Biochemist: The target is a bacterial HypC/HybG/HupF family hydrogenase formation chaperone: MCLAIPGKVLEIDNSVQPAMGKVSFGGIQKRVCLEWIPDVVVDDYVIVHVGFAISKMNEEEAQETLKLIEQMEGGLEELKADEPRDETRKQM

The starting design is a 91-residue minibinder: GYRVYRYVFRDRNGRERVVVIRIPLSDDLSDEDYELIANTLGVVAKRYAREGGRREAERMLNNLLDNLEELSEPARRMARRLFDDIIRQLQ

Predicted starting complex, target first:
């Protein structure tokens, strides 16, 4: 359920506290808290768990992991699969 | 009953600080909600231990709650409810 997904850091916003960033997961972008990784820079790969980056990952390993996740049904749609079946909600 | 999370970090003086986040069990919180609440409060606790300032810490909490898309409204309420206890542990 709580899948740790590698993502590429596209932007870092240190103008607010805590530090936030925009992270790409195979083309899907989400805001992620980066406070746990104070030395993160743009283009780094990070492991993200439930909205928070928890560690860096080697670029080569991250890209391979993302390929494997994209090949699995529901990999990048983990949050959608965990949502209640509510017919009034729009899918992402 | 509680879900209990423990964070260990160092303050500005290099002293080891431990914060214990006890989240009351609730039917309107998912497993992910507990982790989101704990992570949110853990980040706030770390910054408070290093920098102090209750108003600054509360502002950080609100920034996180406003910017994390995964947070449910019950989870937001719980994080706000537990904030004072977290700050009290670090005073």
């Amino acid at each position: 359920m709580c899948l740790a997904i590698p993502g590429k850091v596209l932007e870092i916003d240190n103008s607010v506290q805590p530090a936030m960033g925009k992270v790409s997961f195979g083309g899907i972008q989400k805001r992620v808290c980066l406070e746990w990784i104070p030395d993160v820079v743009v283009d780094d790969y990070v492991i993200v768990h439930v909205g928070f980056a928890i560690s860096k990952m080697n670029e080569e390993e991250a890209q391979e992991t993302l390929k494997l996740i994209e090949q699995m049904e529901g990999g990048l749609e983990e949050l959608k699969a965990d949502e209640p079946r509510d017919e009034t909600r729009k899918q992402m | 009953g509680y879900r209990v999370y423990r964070y260990v970090f160092r303050d500005r003086n290099g002293r080891e600080r431990v914060v214990v986040i006890r989240i009351p069990l609730s039917d309107d919180l998912s497993d992910e909600d507990y982790e989101l609440i704990a992570n949110t409060l853990g980040v706030v606790a770390k910054r408070y231990a290093r920098e102090g300032g209750r108003r600054e810490a509360e502002r950080m909490l609100n920034n996180l709650l406003d910017n994390l898309e995964e947070l449910s409204e019950p989870a937001r309420r719980m994080a706000r409810r537990l904030f004072d206890d977290i700050i009290r542990q670090l005073q």

Where do they meet?

Structural biologist: The structures and outcomes here are all computed predictions, untested by experiment. The binder lays two helices over the target's hydrophobic Pro18, Trp36, Val50 and Phe52. Its first helix also makes polar contacts with target Glu35 and His49, and its second with Gln17. Each trial alters the best design so far, the parent.

Biochemist: What does Arg50Ala do in the binder's first helix?

Structural biologist: Predicted binding is about the same, so the parent stays. Arginine only grazes target Glu35 and alanine has no steady partner, suggesting there is little to lose.

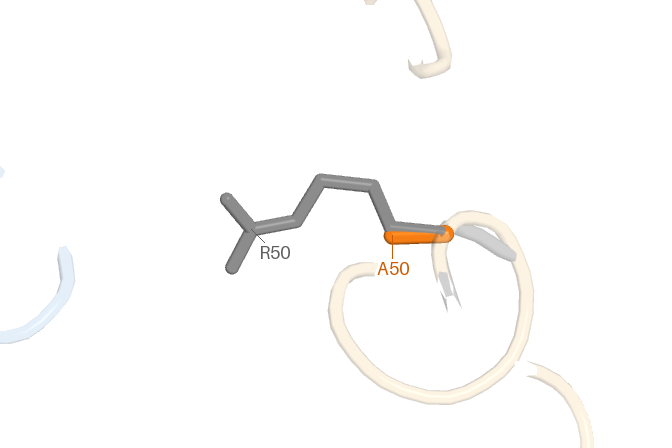
Arg50Ala, with the old side chain gray and the new orange; target residues, blue in close-ups, are too distant to appear. Only one of the repeated predictions is pictured each time, with dashes for its possible hydrogen bonds; a bond that most other predictions lack is treated as absent in the text.

Biochemist: And Asn39Gly and Arg47His in that helix, with Leu64Phe in the second?

Structural biologist: Predicted affinity is lower, and the set is dropped. In the parent, Asn39 touches target Phe52, Arg47 forms a salt bridge with target Glu35, and Leu64 nestles against target Pro18, Cys33 and Phe52. The variant cannot be placed reliably, so its contacts and the responsible change are unknown.

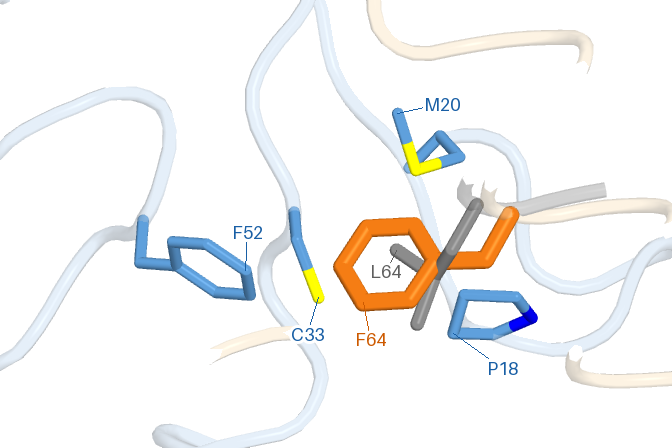
Leu64Phe with target Pro18, Met20, Cys33 and Phe52.

Biochemist: How about Asn39Gln and Glu51Thr in the first helix, with Asn67Gln in the second?

Structural biologist: Predicted binding is stronger, making this the parent. Gln39, one carbon longer, keeps target Phe52 and hydrogen-bonds to Trp36 and the His49 backbone, though binder Glu35 loses its bond to target His49. Gln67 rests on target Met20, which asparagine only brushes. Position 51 has no steady contact either way. Extra reach plausibly helps, but no change is isolated.

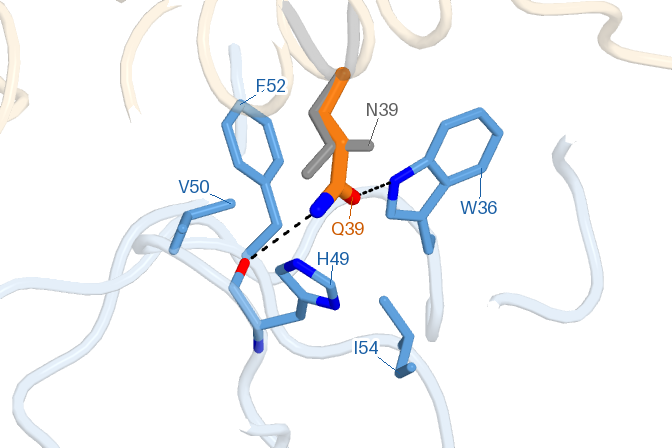
Asn39Gln with target Trp36, His49 and Phe52.

Biochemist: What comes of Asn63Arg in the second helix?

Structural biologist: Predicted affinity hardly moves, and Asn63 stays. Both residues hydrogen-bond to the backbone of target Gln17. Arginine also lies against target Val16 and Pro18, without evident benefit.

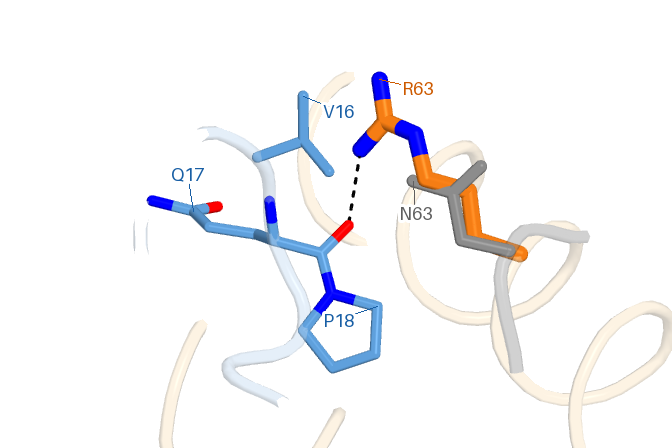
Asn63Arg beside target Val16, Gln17 and Pro18.

Biochemist: And Val4Leu in the binder's first strand?

Structural biologist: It leaves predicted binding similar and isn't kept. Neither side chain steadily touches the target.

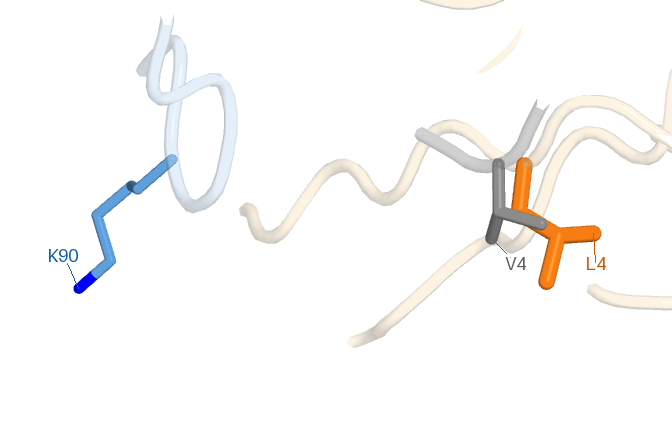
Val4Leu with target Lys90.

Biochemist: What about Glu70His, in the loop after the second helix?

Structural biologist: Predicted affinity is essentially unchanged, so the parent stands. Glutamate skims target Lys30 and Gly51, whereas histidine meets target Asp82. The binder shifts, and its Gln39 loses the bond to the backbone of target His49, perhaps offsetting the new contact.

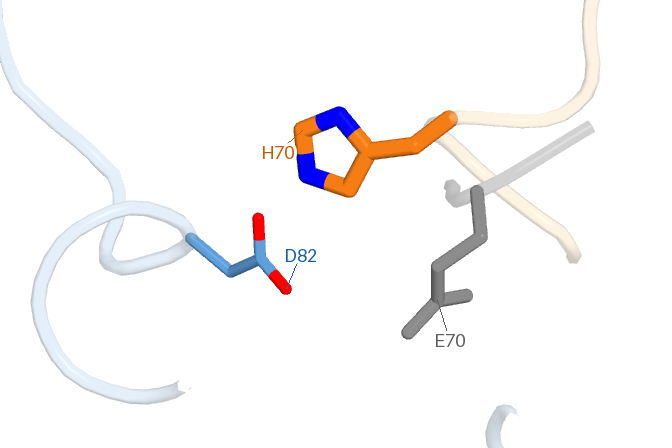
Glu70His with target Asp82.

Biochemist: Suppose Val4Asn comes with Glu32Met and Val43Trp in the first helix?

Structural biologist: Predicted binding is far weaker, and none is kept. The parent's Glu32 touches target Val50, and its Val43 fits against target Glu35, Trp36 and Phe52. Tryptophan may be too bulky there, but the variant's placement is too uncertain to show that, and the other changes could contribute.

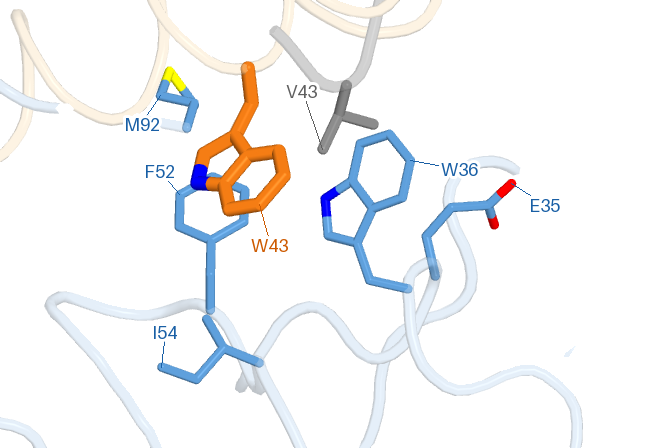
Val43Trp with target Glu35, Trp36 and Phe52.

Biochemist: And Leu68Phe, in the loop after the second helix?

Structural biologist: That gives higher predicted affinity and is carried forward. Leucine touches target Phe52, while phenylalanine covers Gly51 too. Glycine leaves its backbone exposed, which may suit a broad, flat ring. The gain comes despite binder Glu32 losing contact with target Val50.

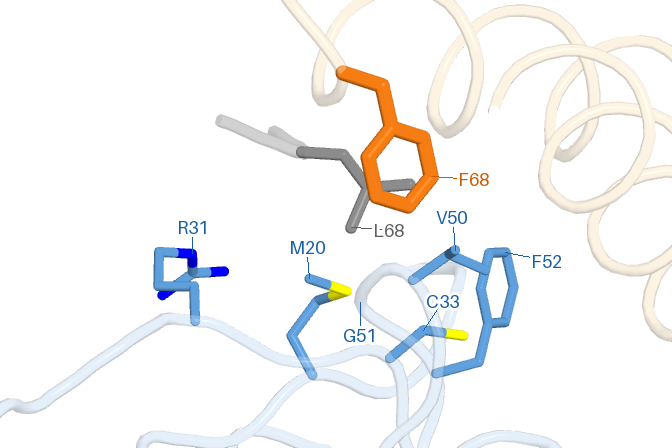
Leu68Phe with target Met20, Gly51 and Phe52.

Biochemist: What does the charge reversal Glu32Arg do?

Structural biologist: It strengthens predicted binding and joins the parent. Glutamate now touches only target Cys2, while arginine spans Cys2 and Val50. Its longer chain probably covers more of that surface, although binder Gln39 loses its bond to the backbone of target His49.

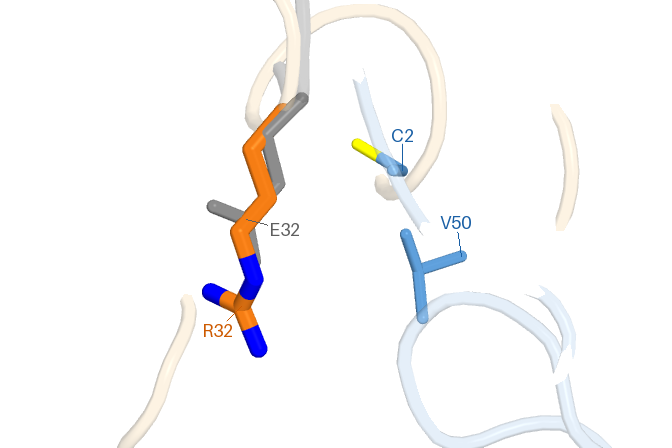
Glu32Arg beside target Cys2 and Val50.

Biochemist: How do Val43Ala, Gln67Asn and Phe68Ile fare together?

Structural biologist: Predicted affinity is much lower, so they are discarded. Ala43 keeps target Glu35 and Trp36 but misses Phe52. Ile68 keeps target Phe52 but loses Gly51 and Met20, both touched by this parent's Phe68. Asn67 retains a hydrogen bond to target Arg31 and adds Met20. The binder moves, and its Gln39 trades target Trp36 for the His49 backbone. Smaller side chains may leave the interface underfilled, though their effects cannot be separated.

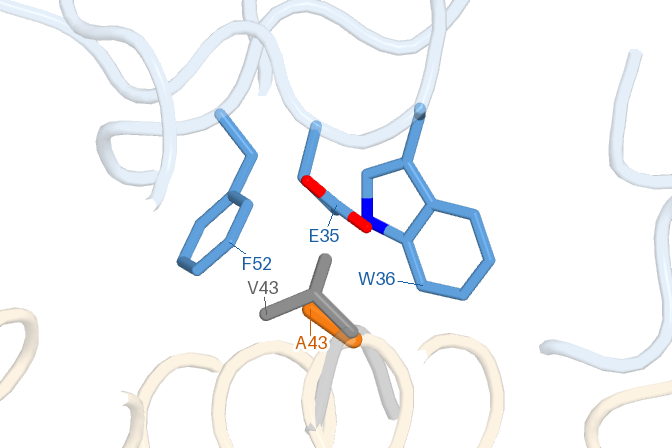
Val43Ala with target Glu35, Trp36 and Phe52.

Biochemist: What about Gln39Gly alone?

Structural biologist: Predicted binding is weaker, and glutamine stays. Glycine loses the hydrogen bond to target Trp36 and scarcely reaches Phe52, while binder Arg32 comes away from target Cys2. Glycine's flexibility may also loosen the helix.

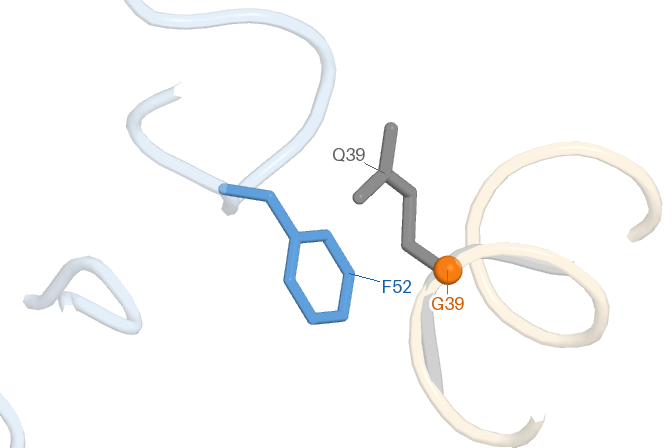
Gln39Gly beside target Phe52.

Biochemist: And Gln39Met?

Structural biologist: Far lower predicted affinity rules it out. Methionine lies against target Trp36, Val50 and Phe52, but lacks glutamine's hydrogen bond to Trp36. That suggests this spot needs a polar partner, which extra hydrophobic contact cannot replace.

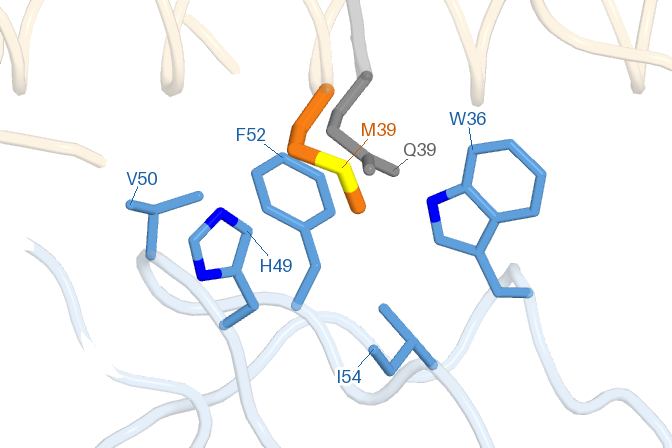
Gln39Met with target Trp36, Val50 and Phe52.

Biochemist: What follows from Tyr7Gln in the first strand, with Asn63Asp and Leu64Gln?

Structural biologist: Predicted binding is much weaker, so the parent remains. Position 7 still touches target Trp36, but Asp63 loses both the hydrogen bond and the packing with target Gln17. Gln64 keeps target Pro18 while giving up Cys33 and Phe52. An amide probably suits that hydrophobic patch poorly, though any of the three could matter.

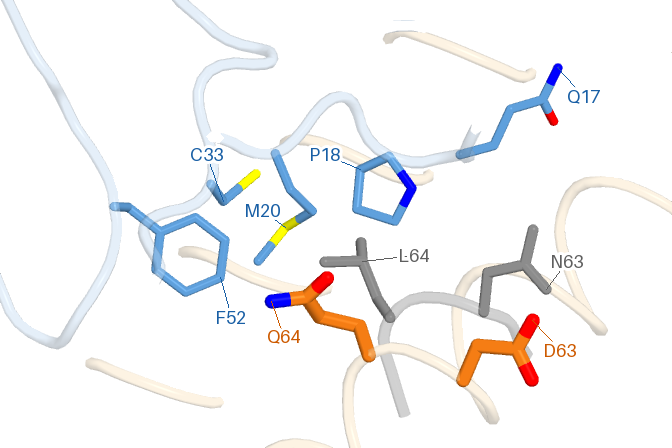
Leu64Gln and Asn63Asp with target Gln17, Pro18, Cys33 and Phe52.

Biochemist: And Thr40Ile in the first helix, with Glu69Pro in the loop?

Structural biologist: Predicted affinity is higher, and both are adopted. Isoleucine settles against target Phe52, which threonine only grazes, although binder Met60 loses target Glu35. Neither residue at 69 has a lasting target contact. Added hydrophobic packing is a plausible cause, but proline could also help by stiffening the loop.

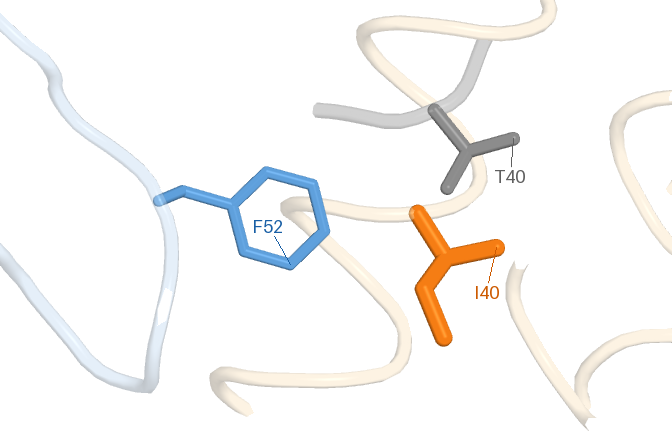
Thr40Ile beside target Phe52.

Biochemist: What does Leu36Pro do in the first helix?

Structural biologist: It makes predicted binding far weaker and is rejected. Both residues touch target Val50, but binder Arg32 loses its own Val50 contact and the salt bridge it makes to target Glu78 in this parent. Proline lacks the backbone hydrogen that helices use for bonding, so it may distort this stretch.

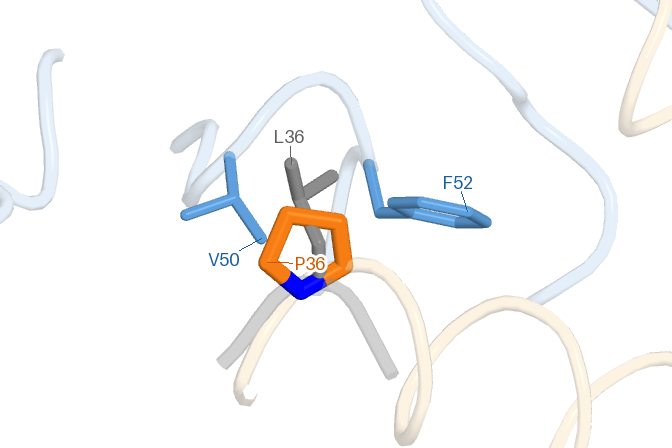
Leu36Pro with target Val50 and Phe52.

Biochemist: How about Val18Thr in the second strand, Gly53Ser between the helices, and Gln67Glu?

Structural biologist: With stronger predicted binding, this becomes the parent. Binder positions 18 and 53 have no steady target partner before or after. Glu67 keeps target Met20 and turns a hydrogen bond with target Arg31 into a salt bridge, also lying against that arginine. Binder Met60 regains target Glu35. The charge pairing is the likeliest explanation, though it isn't tried alone.

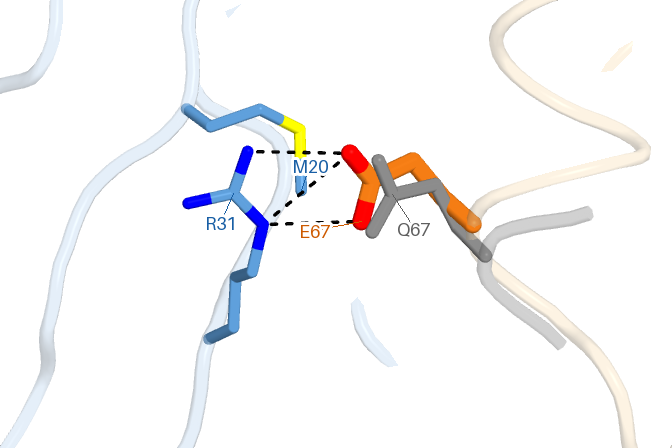
Gln67Glu with target Met20 and Arg31.

Biochemist: And Tyr7Leu with Gln39Phe?

Structural biologist: Predicted affinity is far lower, and neither is kept. Leu7 still meets target Trp36. Phe39 touches target Trp36, His49, Val50, Phe52 and Ile54, but forfeits the Trp36 hydrogen bond. Binder Arg32 loses target Val50 and Glu78, and binder Lys46 its bond to the backbone of target Glu35. The ring may crowd neighbouring contacts apart, though Leu7 could share the blame.

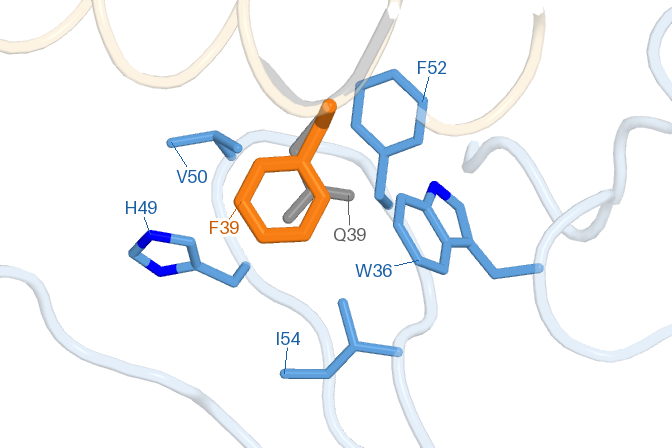
Gln39Phe with target Trp36, His49, Val50, Phe52 and Ile54.

Biochemist: Which design is best overall?

Structural biologist: The current parent, with far stronger predicted binding than the start. It carries Val18Thr, Glu32Arg, Asn39Gln, Thr40Ile, Glu51Thr, Gly53Ser, Asn67Glu, Leu68Phe and Glu69Pro, and its interface is confidently modelled. Its sequence is: GYRVYRYVFRDRNGRERTVVIRIPLSDDLSDRDYELIAQILGVVAKRYARTGSRREAERMLNNLLDEFPELSEPARRMARRLFDDIIRQLQ

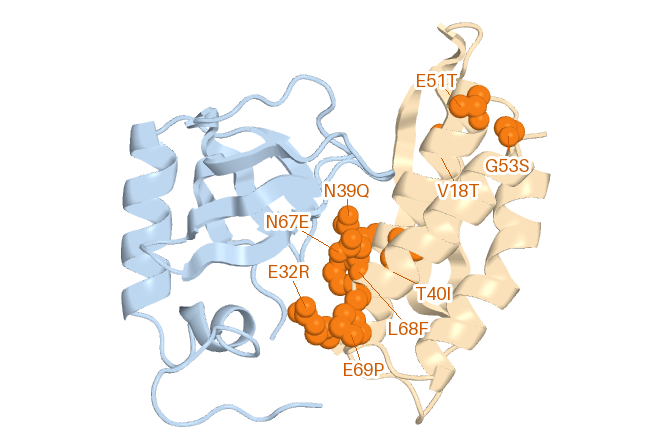
The final complex, with the target pale blue, the binder pale orange and side chains that differ from the start as orange spheres.

Biochemist: So what does this target want from a binder?

Structural biologist: The predictions favor hydrophobic side chains around target Phe52, here binder Ile40, Val43, Leu64 and an aromatic Phe68, with Leu36 on target Val50. Among them they favor glutamine at binder position 39, hydrogen-bonded to target Trp36, which binder Tyr7 and Lys46 also touch.

Around that core, the favored design pairs charges: binder Arg32 with target Glu78, binder Arg47 with target Glu35, and binder Glu67 with target Arg31. Binder Asn63 bonds to the backbone of target Gln17, and binder Glu35 to target His49. Single changes support Arg32, Leu36, Gln39 and Phe68; the case for the rest relies on grouped changes or modelled contacts.

The predictions disfavor proline at binder position 36 and glycine or hydrophobic replacements at 39. Less certainly, they disfavor a much larger or smaller residue at 43 and a polar one at 64. Touching more of the target does not by itself raise predicted affinity.